User: What surface of the target does this minibinder cover? The target is PHLOEM PROTEIN 2-LIKE A1, from flowering plants.

Target sequence: MQKYWVDESGYNCFTVYARDLSITWSSEQRYWHWLPLNDSSNEADIAVASLQNVCWLEVQGKLDASHLSPRVTYEVAFLVMMKDSSYGWNAPVTLKLECPGVDKKERTEILKDKFKNEFSELLVGTFSTGKGMEGDIKFSMFESGAWKRGLVIKGAVIHPAKSVKD

Starting binder: QNPGDLTAKQFKNYLQRAKRLHGFKSKHIKLLEKVHKAVQKETGKERVHILDADEYVVMNHPKEAYAAVKVLKAAMALVKKDNQ

Predicted structure:
Amino acid sequence: MQKYWVDESGYNCFTVYARDLSITWSSEQRYWHWLPLNDSSNEADIAVASLQNVCWLEVQGKLDASHLSPRVTYEVAFLVMMKDSSYGWNAPVTLKLECPGVDKKERTEILKDKFKNEFSELLVGTFSTGKGMEGDIKFSMFESGAWKRGLVIKGAVIHPAKSVKD
Amino acid sequence: QNPGDLTAKQFKNYLQRAKRLHGFKSKHIKLLEKVHKAVQKETGKERVHILDADEYVVMNHPKEAYAAVKVLKAAMALVKKDNQ
Repeated sequence: MQKYWVDESGYNCFTVYARDLSITWSSEQRYWHWLPLNDSSNEADIAVASLQNVCWLEVQGKLDASHLSPRVTYEVAFLVMMKDSSYGWNAPVTLKLECPGVDKKERTEILKDKFKNEFSELLVGTFSTGKGMEGDIKFSMFESGAWKRGLVIKGAVIHPAKSVKD
Repeated sequence: QNPGDLTAKQFKNYLQRAKRLHGFKSKHIKLLEKVHKAVQKETGKERVHILDADEYVVMNHPKEAYAAVKVLKAAMALVKKDNQ
């Protein structure tokens, strides 16, 4: 399930909701609970993925880049929240962005004490569309080796990076 | 009983089916058979759940975990198909 809108500058923006992400073991109640989004906005009927407990955190998404506005620098971010019960986020999470015809981008972030009780953007990376982009952009979040809990994933958002024009 | 909770024989059979279907390497199949045995030893139980094997391989065999988790995902899909 995706949401499309146009920002104040006329550029195409997208949200890829959690149901359309590939979340390893997301159908297993031992690891993930699917909860309704408690939001009265236009996002009724949206489910969020609530992490109960995993060692192998692997979240992947993609978006057809052909629908993005040309000559724009875009930001890709996961929309996430940490519950008060969160645990195990001392180790860096690896975030990767793969764009057609561009070298892969990777960054890490320690999520301890971040995103508390409010959905916020966890930056994956940025890319520029140039004359236009064909194929899928792919983005991911990964960490393995620690027991982790309390992360809630609403989805991912793809929108123009602020303060940048091409 | 929980369908993903498998004896060593059942586990091996699902791993071999997953290998035939997806072309997984024998070394990862053999690793997971050892993981099942190791979990049996730690728990004292005949049956090992696929998710318990997942947790064990990630914690104890990090270099092989990516490939092994793919095998386990395919095996769990076969278990669910057989029990639907």

Expert: Binder helices 3 and 4 cover an aromatic patch formed by the target's Trp25, Tyr31, Trp56 and Trp147, with its charged Glu28 and Arg30 alongside. All structures and outcomes here are computed, not measured.

User: Each trial changes the best binder so far, the baseline. Trial 1 is R20K, in helix 1, where Arg20 has no steady target contact. Is predicted binding worse?

Expert: Yes, it is worse, and the binder has no reliable placement. The positive charge is kept, and the contacts don't explain the loss.

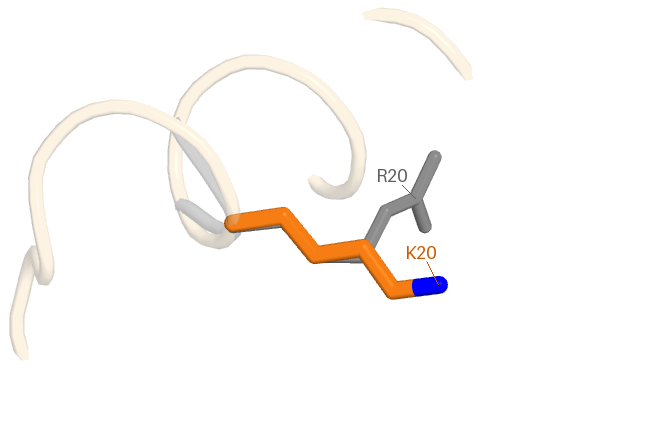
R20K overlaid on the baseline pose, with no target residue nearby; close-ups show old side chains gray, new ones orange and target residues blue. These views use one predicted model apiece and draw its polar contacts as dashes; some don't hold up in repeat predictions, and the text doesn't count them.

User: Trial 2 is I50L, in helix 3, where Ile50 grazes target Trp25. Would I regret ordering it?

Expert: Probably; predicted binding falls and the pose is uncertain. Moving the side chain's branch might disturb local packing.

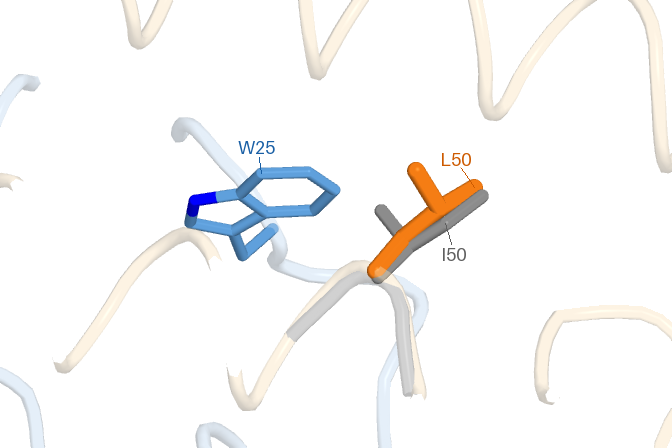
I50L with target Trp25.

User: Trial 3 combines D54Y, Y66N and K73L. Asp54 hydrogen-bonds to target Trp25 and Tyr31. In helix 4, Tyr66 lies against target Trp56, and Lys73 against target Thr24 and Trp25. Does this enhance predicted binding?

Expert: No, it reduces it, with no dependable pose. Crowding at 54 or losing the ring at 66 could contribute, but neither is tested alone.

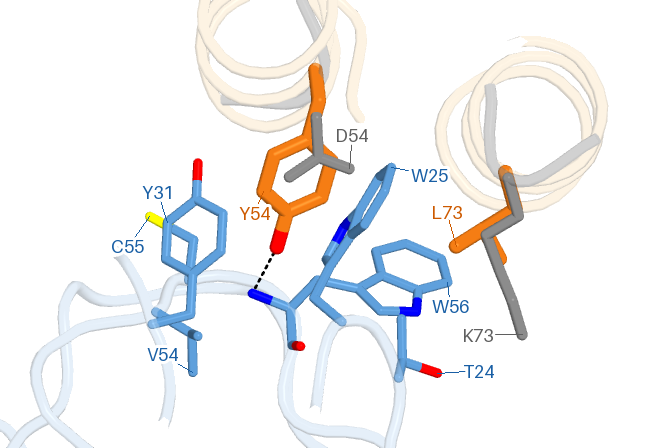
D54Y and K73L with target Thr24, Trp25, Tyr31 and Trp56.

User: Trial 4 makes M59L, A65D and Y66R. Met59 touches target Cys55, while Ala65 and Tyr66 meet target Trp56. Is it expected to bind worse?

Expert: Yes, and no convincing pose emerges. Two new charges beside a tryptophan may suit it less than the methyl group and ring they replace.

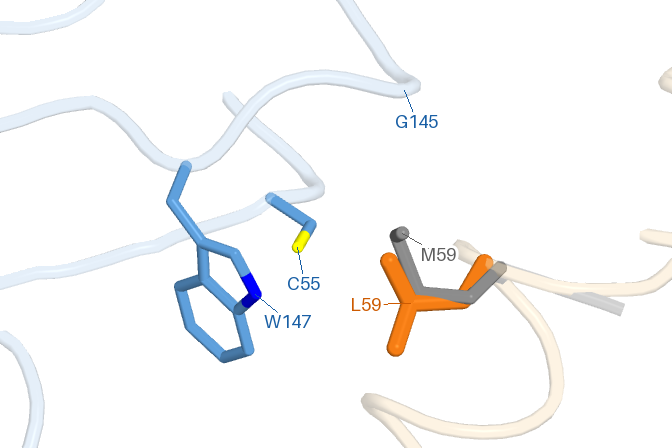
M59L overlaid on the baseline pose, with target Cys55, Gly145 and Trp147.

User: Trial 5 is H49F, L51I and K73A. His49, in a loop, brushes target Arg30. Leu51 nestles among target Trp25, Glu28, Arg30 and Tyr31, and Lys73 rests on target Thr24 and Trp25. Would ordering it be a mistake?

Expert: Probably; modelled binding weakens and the placement is unclear. Isoleucine may fit differently, and alanine lacks lysine's reach, but their effects can't be separated.

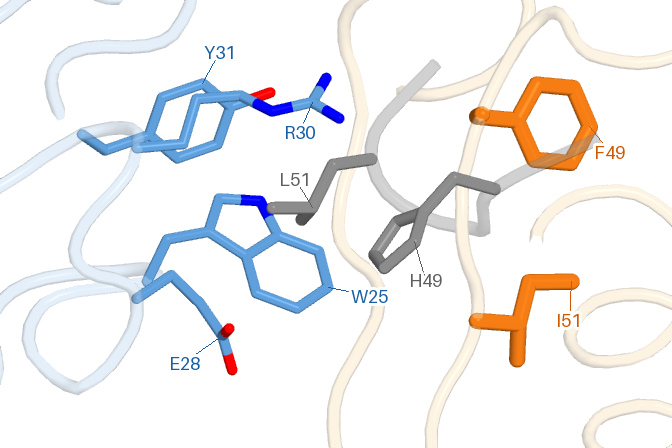
L51I and H49F overlaid on the baseline pose, with target Trp25, Glu28, Arg30 and Tyr31.

User: Trial 6 brings L51K, K73E and M76H. All three original residues touch target Trp25. Does predicted binding improve?

Expert: No, it declines, without a trustworthy pose. Together these changes plausibly make the surface facing that ring too polar.

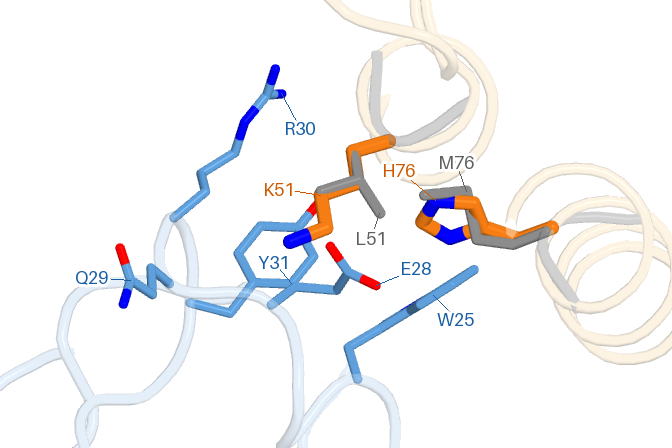
L51K and M76H overlaid on the baseline pose, with target Trp25, Glu28, Arg30 and Tyr31.

User: Trial 7 is L51F alone, replacing the leucine between target Trp25 and Tyr31. Is computed binding worse?

Expert: Yes, and the pose is unresolved. Phenylalanine is also hydrophobic, so this niche probably depends on side-chain shape.

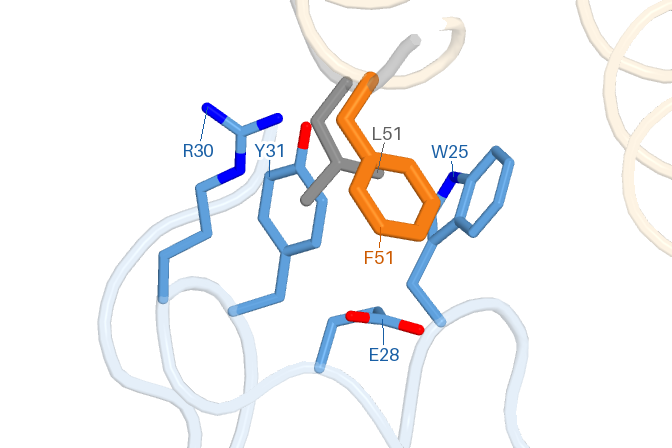
L51F with target Trp25, Glu28, Arg30 and Tyr31.

User: Trial 8 is K80E. Lys80, in helix 4, hydrogen-bonds to target Ser27 and forms a salt bridge with target Glu28. Would I regret this one?

Expert: Probably; expected binding drops, with no firm placement. Reversing the charge likely turns attraction to Glu28 into repulsion.

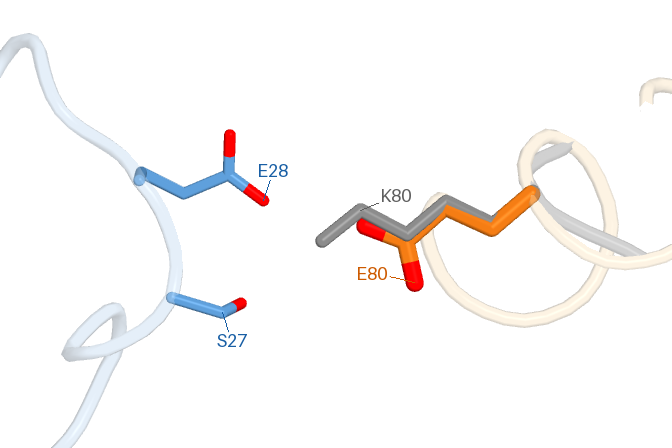
K80E overlaid on the baseline pose, with target Ser27 and Glu28.

User: Trial 9 joins V58E, L72T and K73E. Val58 contacts target Trp56, while Leu72 and Lys73 contact target Trp25. Is predicted binding enhanced?

Expert: No, it is reduced, and the pose is doubtful. Nonpolar cover for both tryptophans may suffer, though no single change can be blamed.

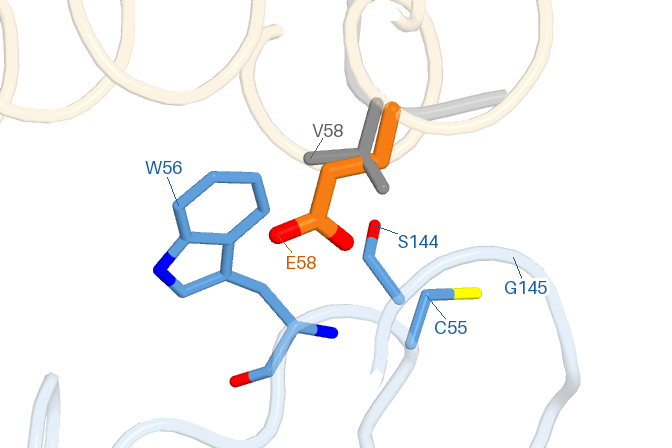
V58E overlaid on the baseline pose, with target Cys55, Trp56, Ser144 and Gly145.

User: Trial 10 is V69E. Val69, in helix 4, sits against target Trp56. Does it bind worse in the model?

Expert: Yes, and it finds no clear pose. A carboxylate there would probably lose contact with water and lie unfavorably near target Glu58.

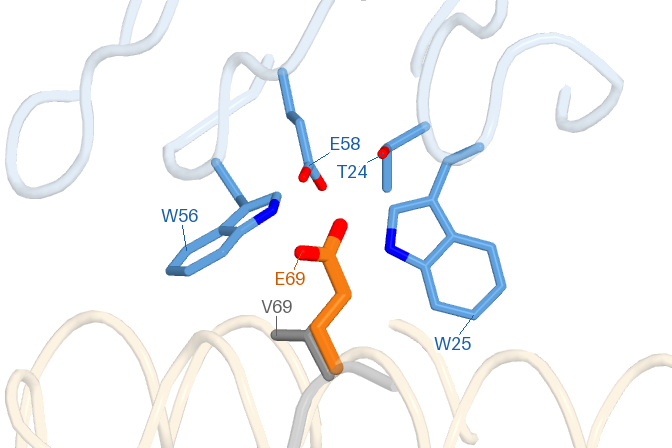
V69E overlaid on the baseline pose, with target Thr24, Trp25, Trp56 and Glu58.

User: Trial 11 tries L51I, D52E and V58L. Leu51 fills its niche, Asp52 pairs with target Arg30, and Val58 meets target Trp56. Would I be sorry to order it?

Expert: Probably; predicted binding worsens and the placement is unreliable. Each change preserves chemical character, which suggests that length or branching matters at one or more of these sites.

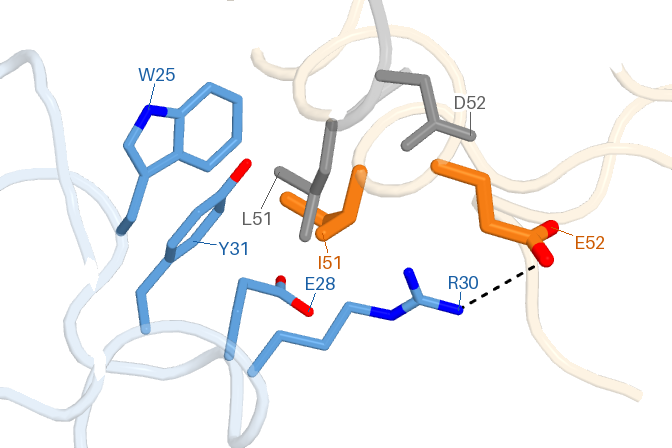
L51I and D52E with target Trp25, Glu28, Arg30 and Tyr31.

User: Trial 12 makes Q10E in helix 1, R47K in a loop and A53V in helix 3. None of the originals steadily touches the target. Does this enhance predicted binding?

Expert: Yes, it does, and all three enter the baseline. The new residues make no steady target contact either, so contacts explain neither the gain nor which change supplies it.

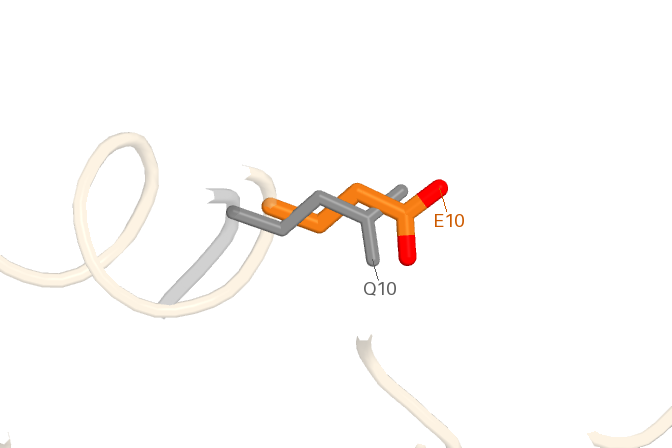
Q10E, with no target residue close enough to draw.

User: Trial 13 adds V71I, in helix 4, where Val71 has no lasting target contact. Is modelled binding worse?

Expert: No, it is better, and the change is kept. Ile71 also stays off the target, while binder Asp54 loses its hydrogen bond to target Tyr31. The extra carbon may improve packing within the binder.

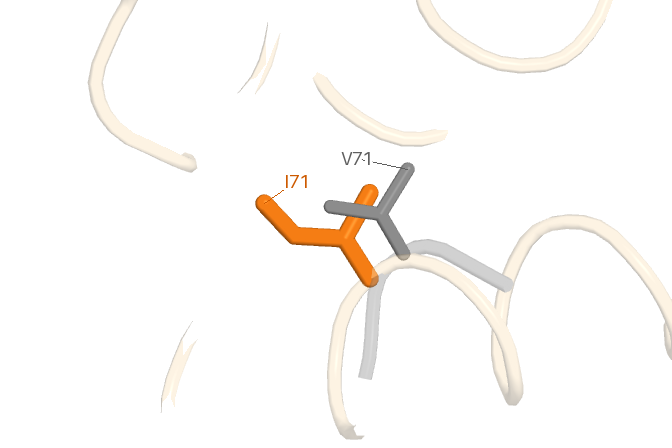
V71I, with no target residue within drawing range.

User: Trial 14 is V58Y, A65M and K73W. Val58 and Ala65 touch target Trp56. Lys73 lies along target Trp25 and now hydrogen-bonds to target Thr24. Would I regret ordering it?

Expert: Probably; predicted binding is far worse, with no credible pose. Three larger side chains may overcrowd the interface, and lysine's charged tip is gone.

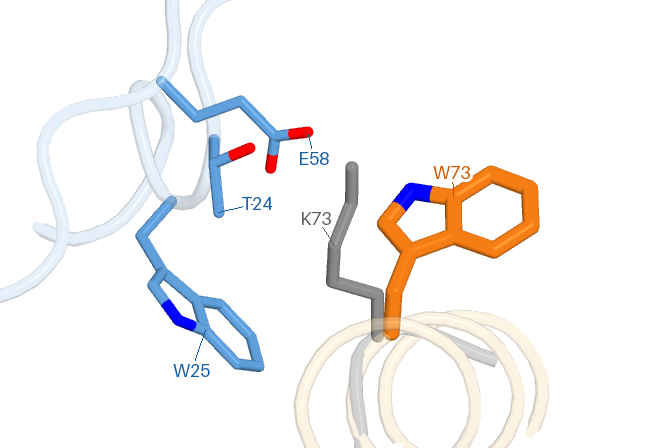
K73W overlaid on the baseline pose, with target Thr24, Trp25 and Glu58.

User: Trial 15 is M76H by itself. Met76, in helix 4, leans on target Trp25. Does computed binding improve?

Expert: No, it falls sharply. His76 touches target Trp25 and Glu28, and binder Asp54 regains its bond to target Tyr31, but binder Lys80 loses its salt bridge to Glu28. Histidine may interfere with that pairing.

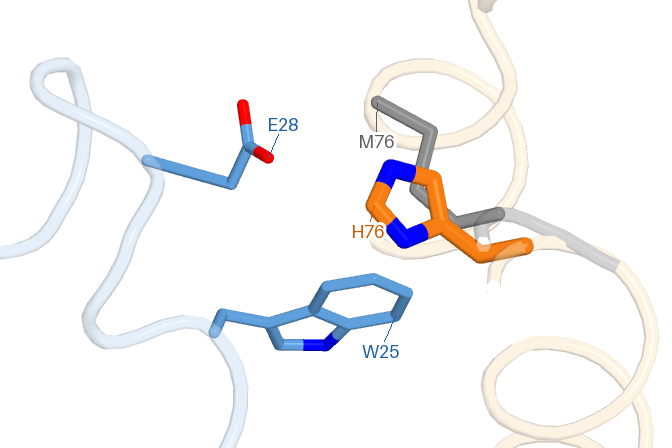
M76H with target Trp25 and Glu28.

User: Trial 16 is D54A, in helix 3. Asp54 presses against target Trp25 and hydrogen-bonds to it. Is the variant predicted to bind worse?

Expert: No, it is far better, and becomes the baseline. Ala54 still touches Trp25, without the hydrogen bond. Binder Glu55 and Val58 gain contact with target Cys55, and binder Met59 with target Gly145, while binder Leu72 and Met76 leave Trp25. Burying aspartate probably costs more than its bond repays, and small, helix-friendly alanine may let helix 3 settle closer.

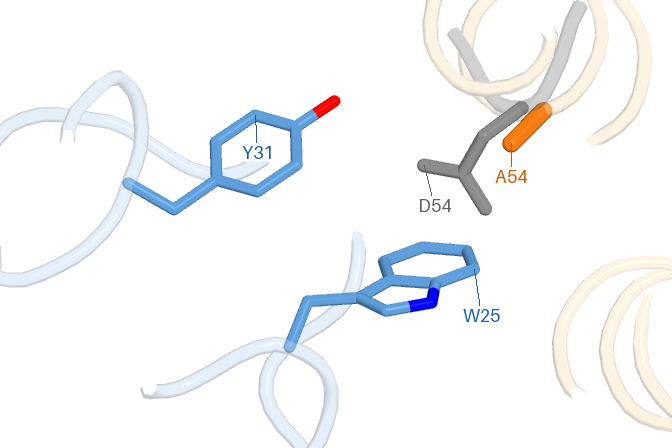
D54A with target Trp25 and Tyr31.

User: Trial 17 combines L51M, A54G and A65K. Leu51 occupies its niche, Ala54 rests on target Trp25, and Ala65 now only skims target Trp56. Would I regret this order?

Expert: Probably; expected binding is much worse. Met51 lacks leucine's contact with target Arg30, and Gly54 hardly reaches Trp25. Lys65 lies on Trp56 and hydrogen-bonds to target Ser144. New hydrogen bonds also link binder Asn2 and His49 to target Glu28, and binder Asp52 to target Tyr31. However, binder Glu55 loses its bonds to Arg30 and Tyr31, and binder Met59 leaves target Gly145. Helix 3 may be shifting, though the responsible change is unclear.

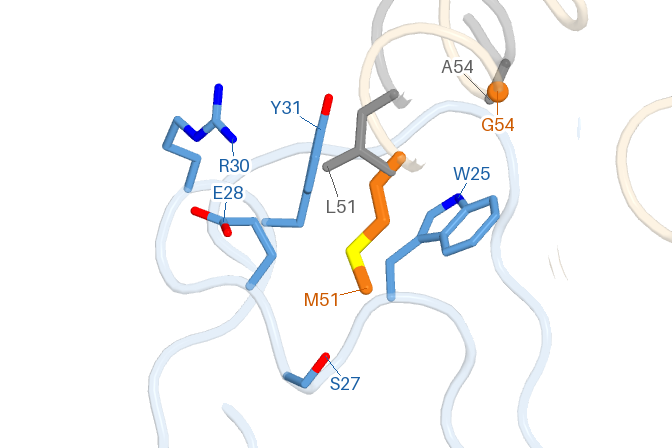
L51M and A54G with target Trp25, Glu28, Arg30 and Tyr31.

User: Which design is best overall?

Expert: The one from trial 16, carrying Q10E, R47K, A53V, D54A and V71I. Its predicted binding is far better than the start's, and its interface is modelled with confidence.

Final binder: QNPGDLTAKEFKNYLQRAKRLHGFKSKHIKLLEKVHKAVQKETGKEKVHILDVAEYVVMNHPKEAYAAVKILKAAMALVKKDNQ

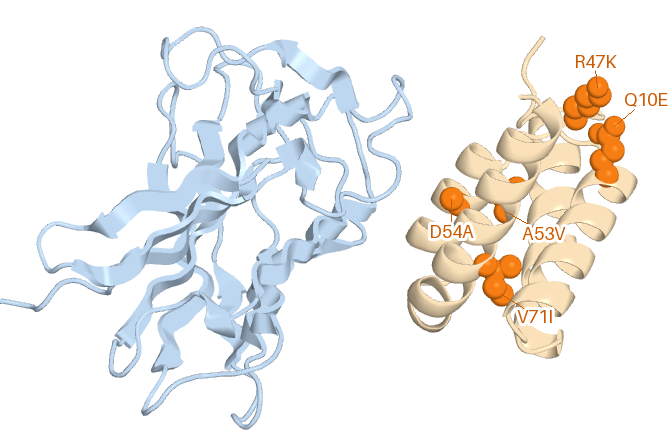
The whole final complex, with the target pale blue, the binder pale orange and side chains that differ from the start as orange spheres.

User: What does this target want from a binder?

Expert: The predictions favor closely fitted nonpolar side chains on its aromatic patch. Binder Leu51 and small Ala54 meet target Trp25, binder Val58, Tyr66 and Val69 cover target Trp56, and binder Met59 reaches target Cys55, Gly145 and Trp147.

They also favor complementary charges around that patch. Acidic binder Asp52 and Glu55 pair with target Arg30, and Glu55 also hydrogen-bonds to target Tyr31. Binder Lys73 pairs with target Glu58, and binder Lys80 with target Glu28.

Single changes argue against aspartate at binder position 54, glutamate at 69 or 80, phenylalanine at 51 and histidine at 76. Warnings about added bulk or charge at 58 and 65 rest only on combined changes. Even conservative changes at 20 and 50 lower predicted binding, so the starting pose may be fragile, and losses from it deserve cautious interpretation.